The starting design is a 94-residue minibinder that lays a helix and the edge of a sheet against its target, a bacterial ABM domain-containing protein.

Target sequence: MSKVSMVGKITCKDGQGDAMEAVFADMVAACKDESGLEIYSYHRGDNNTYWFFALMTNQEAMKGHGQNDAMKQAMAAFGSVMAAPPEMHVTTPVVANGFDC

Starting design: LKLDIELKEGMSLKEFKRLVEENLKRNGIEAEVELEGDELSVKFKFTEEMVFFVLKLIGAAKVFAFKKGSEEASSTYDEEKKILTLKIKVTNPN

A model of the two together, with the target as the first chain:
Amino acid sequence: MSKVSMVGKITCKDGQGDAMEAVFADMVAACKDESGLEIYSYHRGDNNTYWFFALMTNQEAMKGHGQNDAMKQAMAAFGSVMAAPPEMHVTTPVVANGFDC
Amino acid sequence: LKLDIELKEGMSLKEFKRLVEENLKRNGIEAEVELEGDELSVKFKFTEEMVFFVLKLIGAAKVFAFKKGSEEASSTYDEEKKILTLKIKVTNPN
């Protein structure tokens, strides 16, 4: 069975990059021991954008991703730093180096 | 704003559409909701107070899509029009 991935974009309010990255750090830490989350990364882009990738072992892992109190608490800060709603796509990895599809 | 969507076993795409519509109406959000066979599309104007409502809605849509055998769900945002579009496509819409 193929793994499940998610790719997305988050747009930050002008001047809030440090706060946004702190939110990302808290979110990544909250999911450190999450079963079935194989990769979880946030990337700084141009024009106040951030891009993320998540790789889950299967759809059950995707269903359970981020469903803990620490993650909910970390996400509570998004409203003050986010300039737009998140954009995201559930995807199927088809070919890769660095991880097995 | 308050999202109240309870996903029941065997829920159809049409039933999920109705739940989403009910929640949007209850919260005063005017939305364009379209169902074409196996694909549901939800569009509405985004405002800052909706952030947590939207996060929960996107989460519910992903869980529903998983239950219907789909790996396709997305949210996109038109910055100029301030319109959020949520799309899900399922293998088993009934």

All structures here are predicted, and each change in binding is a model's assessment of the interface rather than a measurement.

The binder's third strand pairs with a target strand, A73 and S75 making backbone hydrogen bonds to target V90 and M88. Next to this pairing, binder F46, Y77 and L84 gather around P85 in a target loop. The binder's second helix supplies a mostly nonpolar face running from F52 to F66, and near its start E48 forms a salt bridge with target K13.

## Mutant 1: S70V

Binder S70, in the loop after the second helix, only grazes target Q59. With valine there, computed binding goes up sharply, and S70V is carried forward. The valine itself makes no more contact than the serine, but binder F66 now reaches target V4 and V90, and binder K62 hydrogen-bonds to the backbone of target H65, while binder S75 loses a bond to target M88. The benefit may be indirect, with valine settling the end of the helix.

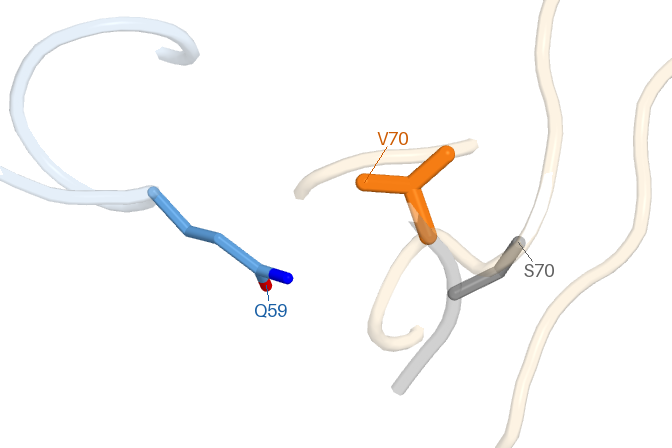
S70V beside target Q59, with the old side chain in gray, the new one in orange and target residues in blue. Throughout, dashed lines are the polar contacts of just the one model drawn; the text counts only contacts that most of the models share.

## Mutant 2: F66E/V70A

This mutant puts a charge in place of F66, which lies against target V4, Q59, M62, K63 and V90, and trims V70 near target Q59. The pair is predicted to be strongly deleterious. The binder can no longer be placed reliably, so there are no new contacts to read. Replacing a well-surrounded ring with a carboxylate is the likelier cause, though the alanine may contribute.

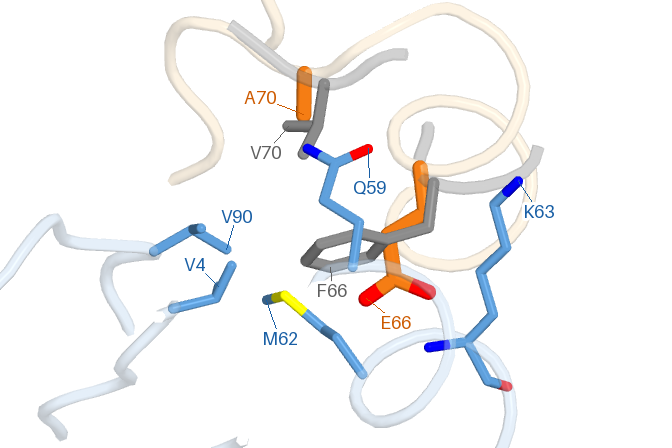
F66E/V70A with target V4, Q59, M62, K63 and V90.

## Mutant 3: V51M/I58L

Both substitutions are in the second helix, where V51 touches target G79 and I58 touches target P86 and M88. Computed binding goes up, and both join S70V in the best design so far. L58 keeps the same partners, whereas M51 extends beyond G79 to target M82, A84 and P85. Binder V70 also gains target V90, and binder S75 recovers its lost hydrogen bond. Methionine's reach into the loop is a plausible explanation, although it is not tested alone.

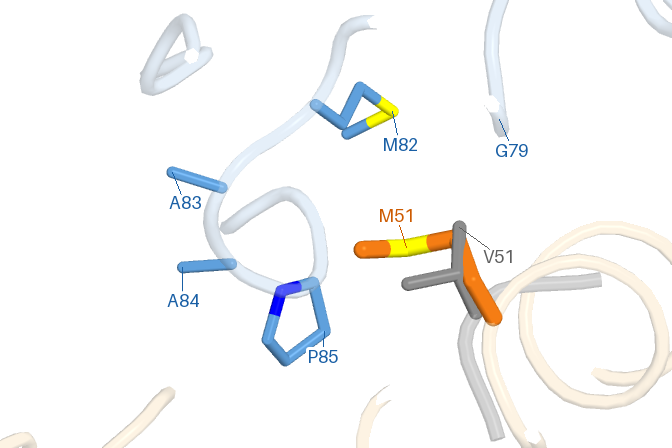
V51M beside target G79 and the loop from M82 to P85.

## Mutant 4: E49G/M51T/K67D/V70S

Binder E49 has no lasting partner, M51 lies along the target loop, K67 skims target K63, and V70 contacts target Q59 and V90. Changing all four sends computed binding far down. D67 forms a salt bridge with target K63, but T51 falls short of target A84 and P85, and S70 loses steady contact. The new charge pair apparently cannot repay the lost packing, and glycine may also loosen the helix.

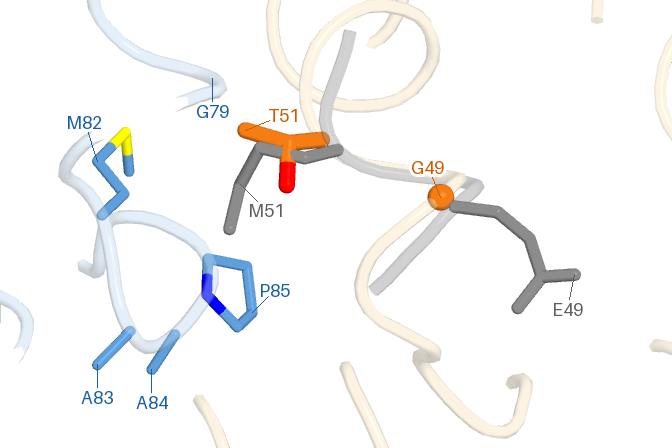
M51T and E49G, with target G79 and M82 through P85.

## Mutant 5: K62E/F66Y/V70L/L84F

Binder K62 touches target M6 and hydrogen-bonds to the backbones of target M62 and H65. F66 and V70 share the patch around target V90, and L84 rests on target P85. The combination is predicted to be deleterious. L70 and F84 keep their partners, but E62 loses the hydrogen bonds and Y66 retains only target K63. The helix substitutions look the more costly, since a carboxylate cannot donate to backbone carbonyls and tyrosine's hydroxyl may fit this patch poorly.

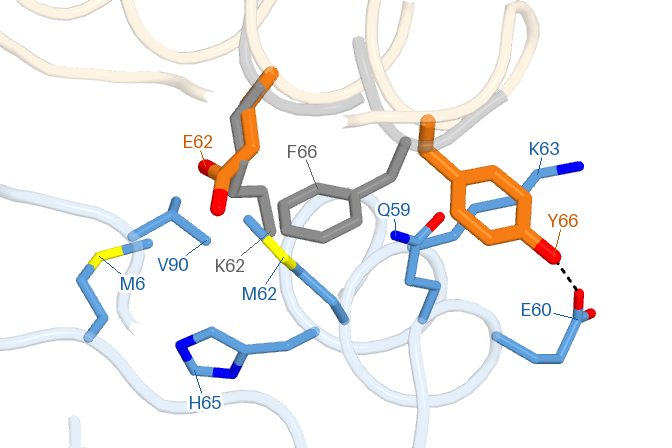
F66Y and K62E among target M6, Q59, M62, K63, H65 and V90.

## Mutant 6: A61V/K62F/V63D/T85E

Here K62, with its bonds to the target backbone, changes along with V63, at the fringe of target K63 and Q67, and with A61 and T85, which have no stable contacts. Computed binding holds about level, and nothing is kept. F62 gives up the hydrogen bonds and lies against target M6, M88 and V90, which may be an even exchange of polar for hydrophobic contact.

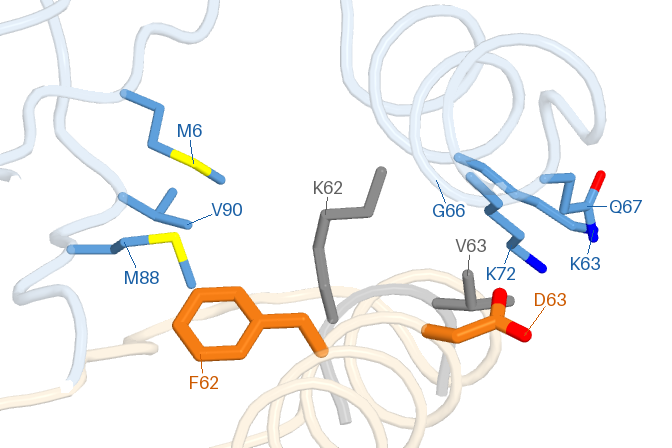
K62F and V63D near target M6, K63, Q67, M88 and V90.

## Mutant 7: V54F/L55V/G69Q/S75Y

V54 and G69 lightly brush target P85 and Q59, respectively. L55 sits against target M82 and P86, and S75 hydrogen-bonds to the target backbone at P86 and M88. Computed binding drops steeply, and the model finds no dependable arrangement for the complex. A tyrosine replacing the small serine could wedge the paired strands apart, but the other substitutions cannot be cleared.

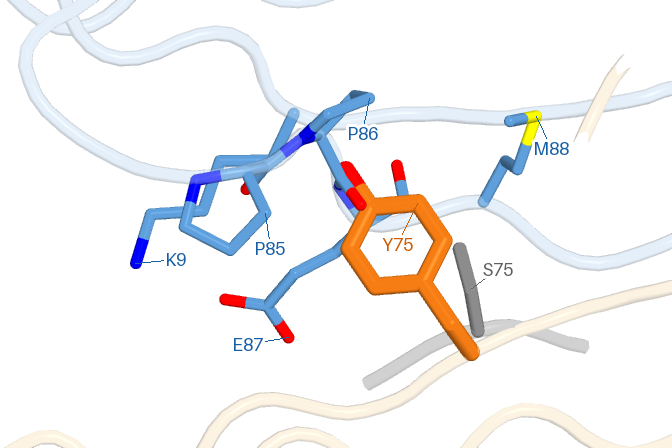
S75Y laid onto the earlier design's pose, with target K9 and P85 through M88.

## Mutant 8: G69E/V70L

In the binder loop, G69 lies just within reach of target Q59, while V70 bonds to Q59 through its backbone and touches target V90. These substitutions are predicted to be deleterious. Both positions keep their contacts, which leaves the result largely unexplained, though binder K62 loses its bond to target M62. The loop may prefer glycine's flexibility or valine's compact shape.

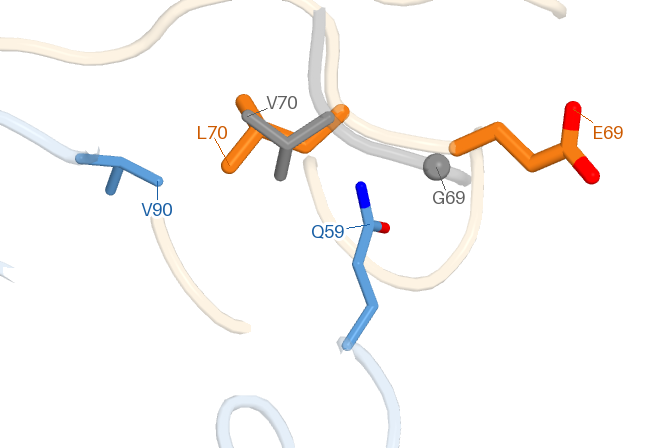
V70L and G69E beside target Q59 and V90.

## Mutant 9: V54W/L84Y

Two aromatics go in near target P85, which V54 grazes and L84 contacts more fully. Computed binding goes down. Y84 adds a hydrogen bond to the backbone of target P86, but W54 gains nothing, and binder F52 and L58 lose target A76 and M88, respectively. The extra bulk may nudge the helix off its seat.

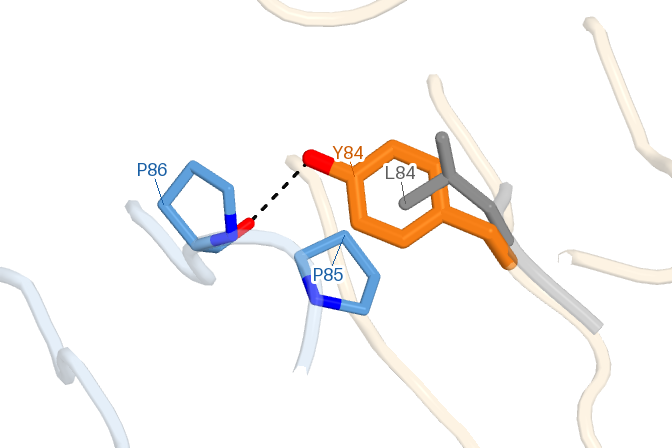
L84Y next to target P85 and P86.

## Mutant 10: F46L

F46 reaches target P85 from a binder loop. On its own, the change to leucine is predicted to be deleterious. L46 still meets the proline, and the only bond lost is a distant one, from binder K62 to target M62. Aromatic faces stack well on proline rings, so the quality of this contact probably matters.

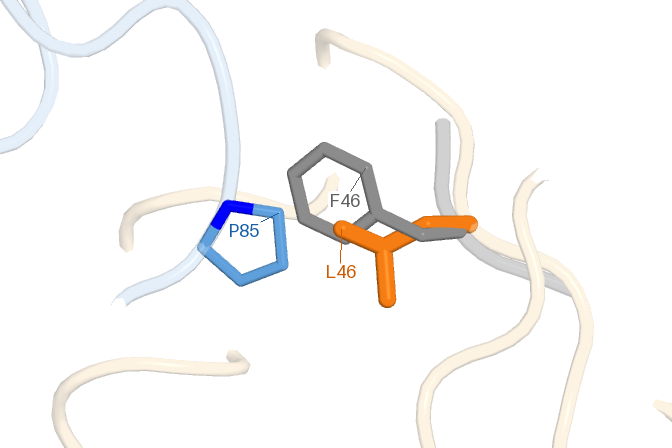
F46L against target P85.

## Mutant 11: K62F/F66M

This mutant replaces K62, bonded to target M62 and H65, and F66, spread between target V4, K63 and V90. The predicted effect is neutral. F62 again finds target M6, M88 and V90, while M66 holds only target M62 and K63. Position 66 seems to tolerate another hydrophobic side chain, at least with phenylalanine at 62.

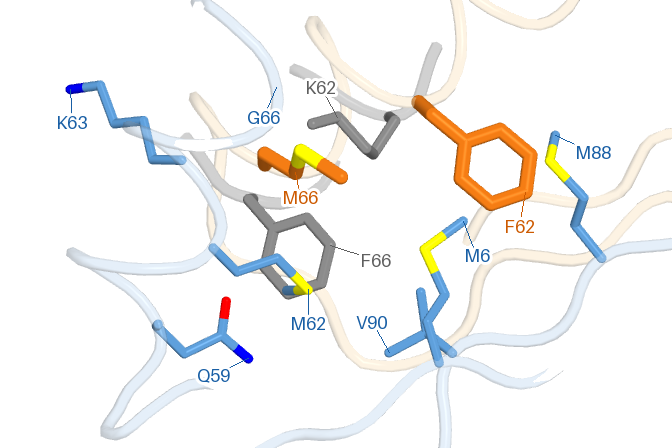
F66M and K62F with target M6, M62, K63, M88 and V90.

## Mutant 12: K62F

Now the lysine that touches target M6 and bonds to the target backbone is replaced alone. Computed binding is essentially unchanged, so the best design so far keeps K62. The ring covers target M6, M88 and V90, while binder F66 lets go of target V4 and Q59. The two ways of filling this site appear about equally good.

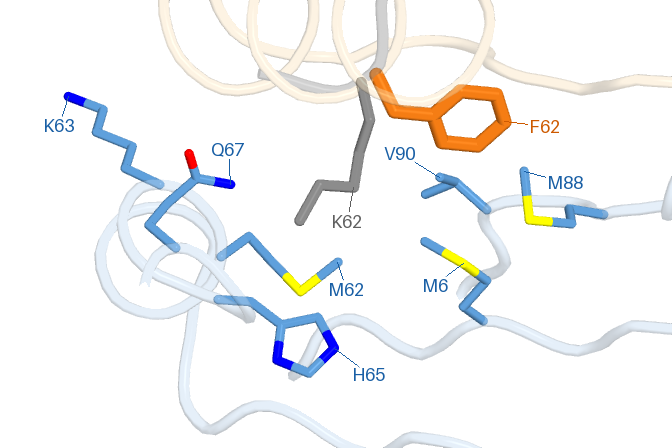
K62F among target M6, M62, H65, M88 and V90.

## Mutant 13: E48Q/S75H

E48 makes the salt bridge to target K13, and S75 ties into the target backbone at P86 and M88. Together the substitutions are predicted to be highly deleterious. Q48 still touches K13 and bonds to the backbone of target M82, but the charge pair is gone. H75 loses the hydrogen bonds to target M88, and binder L58 comes away from target P86 and M88. As in mutant 7, bulk at 75 may disrupt the strand pairing, though the salt bridge could matter too.

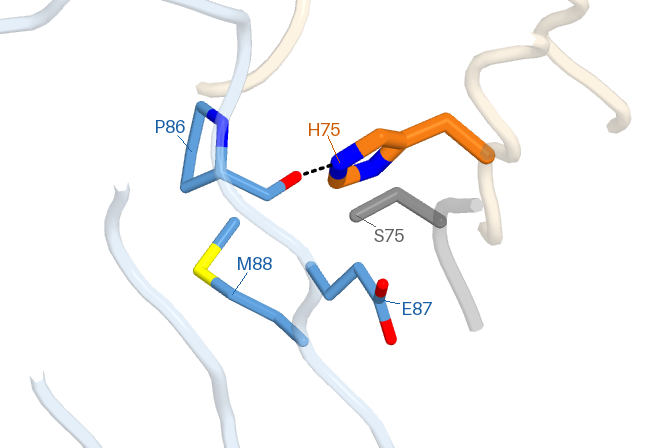
S75H beside target P86, E87 and M88.

## Mutant 14: F46Y/K62V/A73V/T76S

F46 rests on target P85, K62 bonds to target M62 and H65, A73 pairs with target V90, and T76 skims target E87 and H89. With all four changed, computed binding falls. Y46 and V73 keep their contacts, and S76 stays marginal. V62 touches target M6 and M88 but offers neither lysine's hydrogen bonds nor phenylalanine's reach to target V90, which may account for part of the loss.

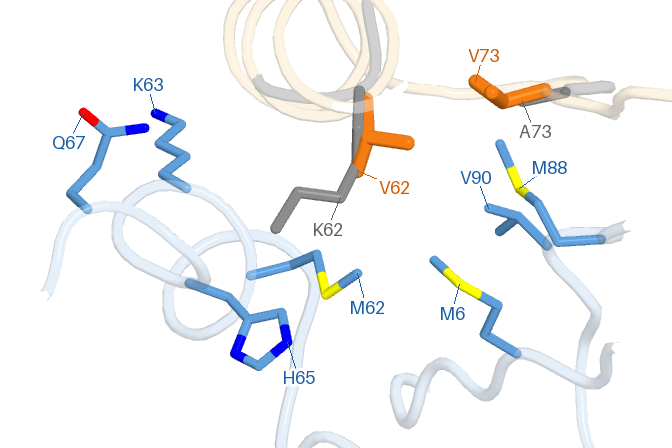
K62V and A73V with target M6, M62, H65, M88 and V90.

## Mutant 15: F52N/L58I/K62F/V63N

Along the helix, F52 touches target A76, L58 meets target P86 and M88, K62 bonds to the target backbone, and V63 brushes target K63 and Q67. This set is predicted to be beneficial, and all four substitutions are kept. N63 lies against target G66 and hydrogen-bonds to its backbone, while F62 takes its usual hydrophobic site. N52 only grazes target G79, and I58 retains target P86. Since K62F alone is neutral, the gain presumably involves the others, perhaps through the new bond from N63.

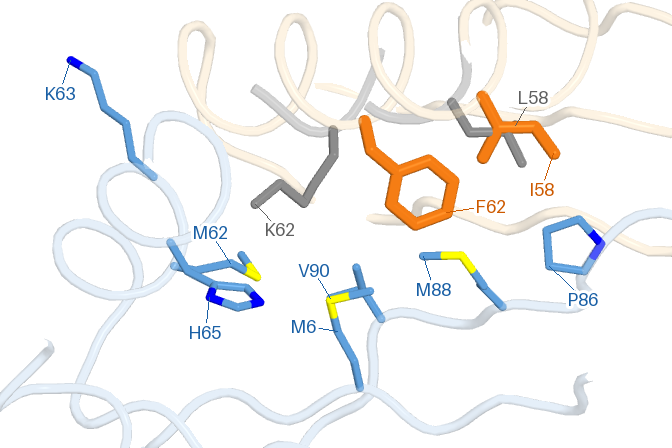
K62F and L58I near target M6, M62, P86, M88 and V90.

## Mutant 16: Y77F

Y77, on the binder's third strand, lies across target A84, P85 and E87. Removing its hydroxyl leaves computed binding about where it was, and tyrosine stays. F77 has the same partners, suggesting that the ring does the work.

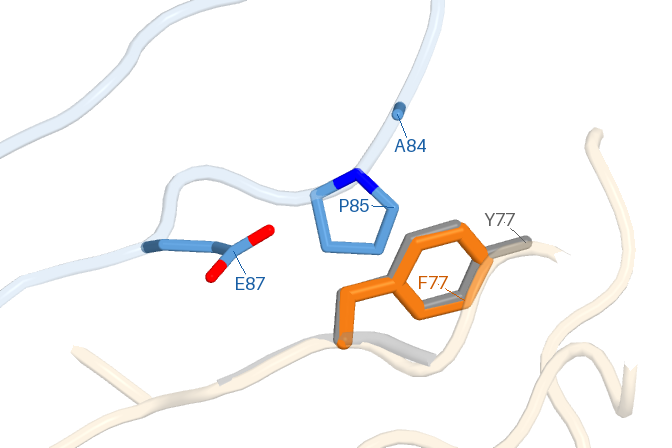
Y77F against target A84, P85 and E87.

## What the target wants

The best design overall is mutant 15, with a confidently modelled interface and computed binding far above that of the start. It carries V51M/F52N/K62F/V63N/S70V, position 58 having returned to isoleucine.

Final design: LKLDIELKEGMSLKEFKRLVEENLKRNGIEAEVELEGDELSVKFKFTEEMMNFVLKLIGAAFNFAFKKGVEEASSTYDEEKKILTLKIKVTNPN

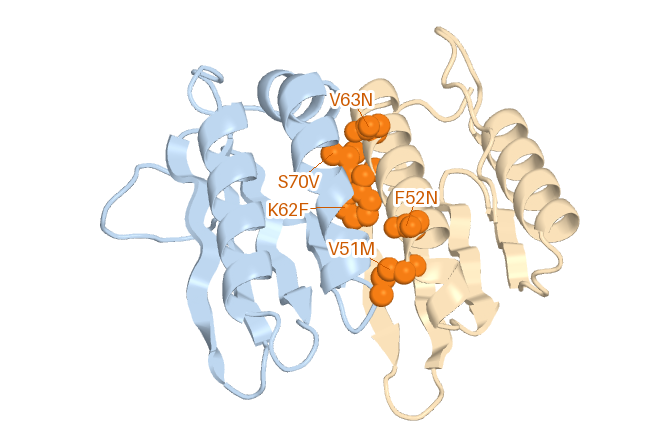
The final complex, with the target in pale blue, the binder in pale orange and side chains that differ from the start as orange spheres.

The predictions favor a binder strand paired with target M88 and V90 through small residues, alanine at 73 and serine at 75. Both mutants with a ring at 75 fare much worse, although each carries other changes.

Around the target loop from M82 to P86, they favor nonpolar cover: phenylalanine at binder position 46, an aromatic ring at 77, a long, flexible methionine at 51, and medium-sized aliphatic residues at 55, 58 and 84. Mutants that put aromatics at 54 or 84 all lose computed binding.

At the other end of the binder helix, valine in place of serine at 70 is the clearest single predicted gain. Position 66 does best with a hydrophobic side chain, phenylalanine or, alongside F62, methionine. Position 62 accepts either lysine for the target backbone or phenylalanine for target M6, M88 and V90, and asparagine at 63 can bond to target G66. On the evidence of combined substitutions, the predictions disfavor glutamate at 62 or 66, and giving up hydrophobic packing for an added salt bridge.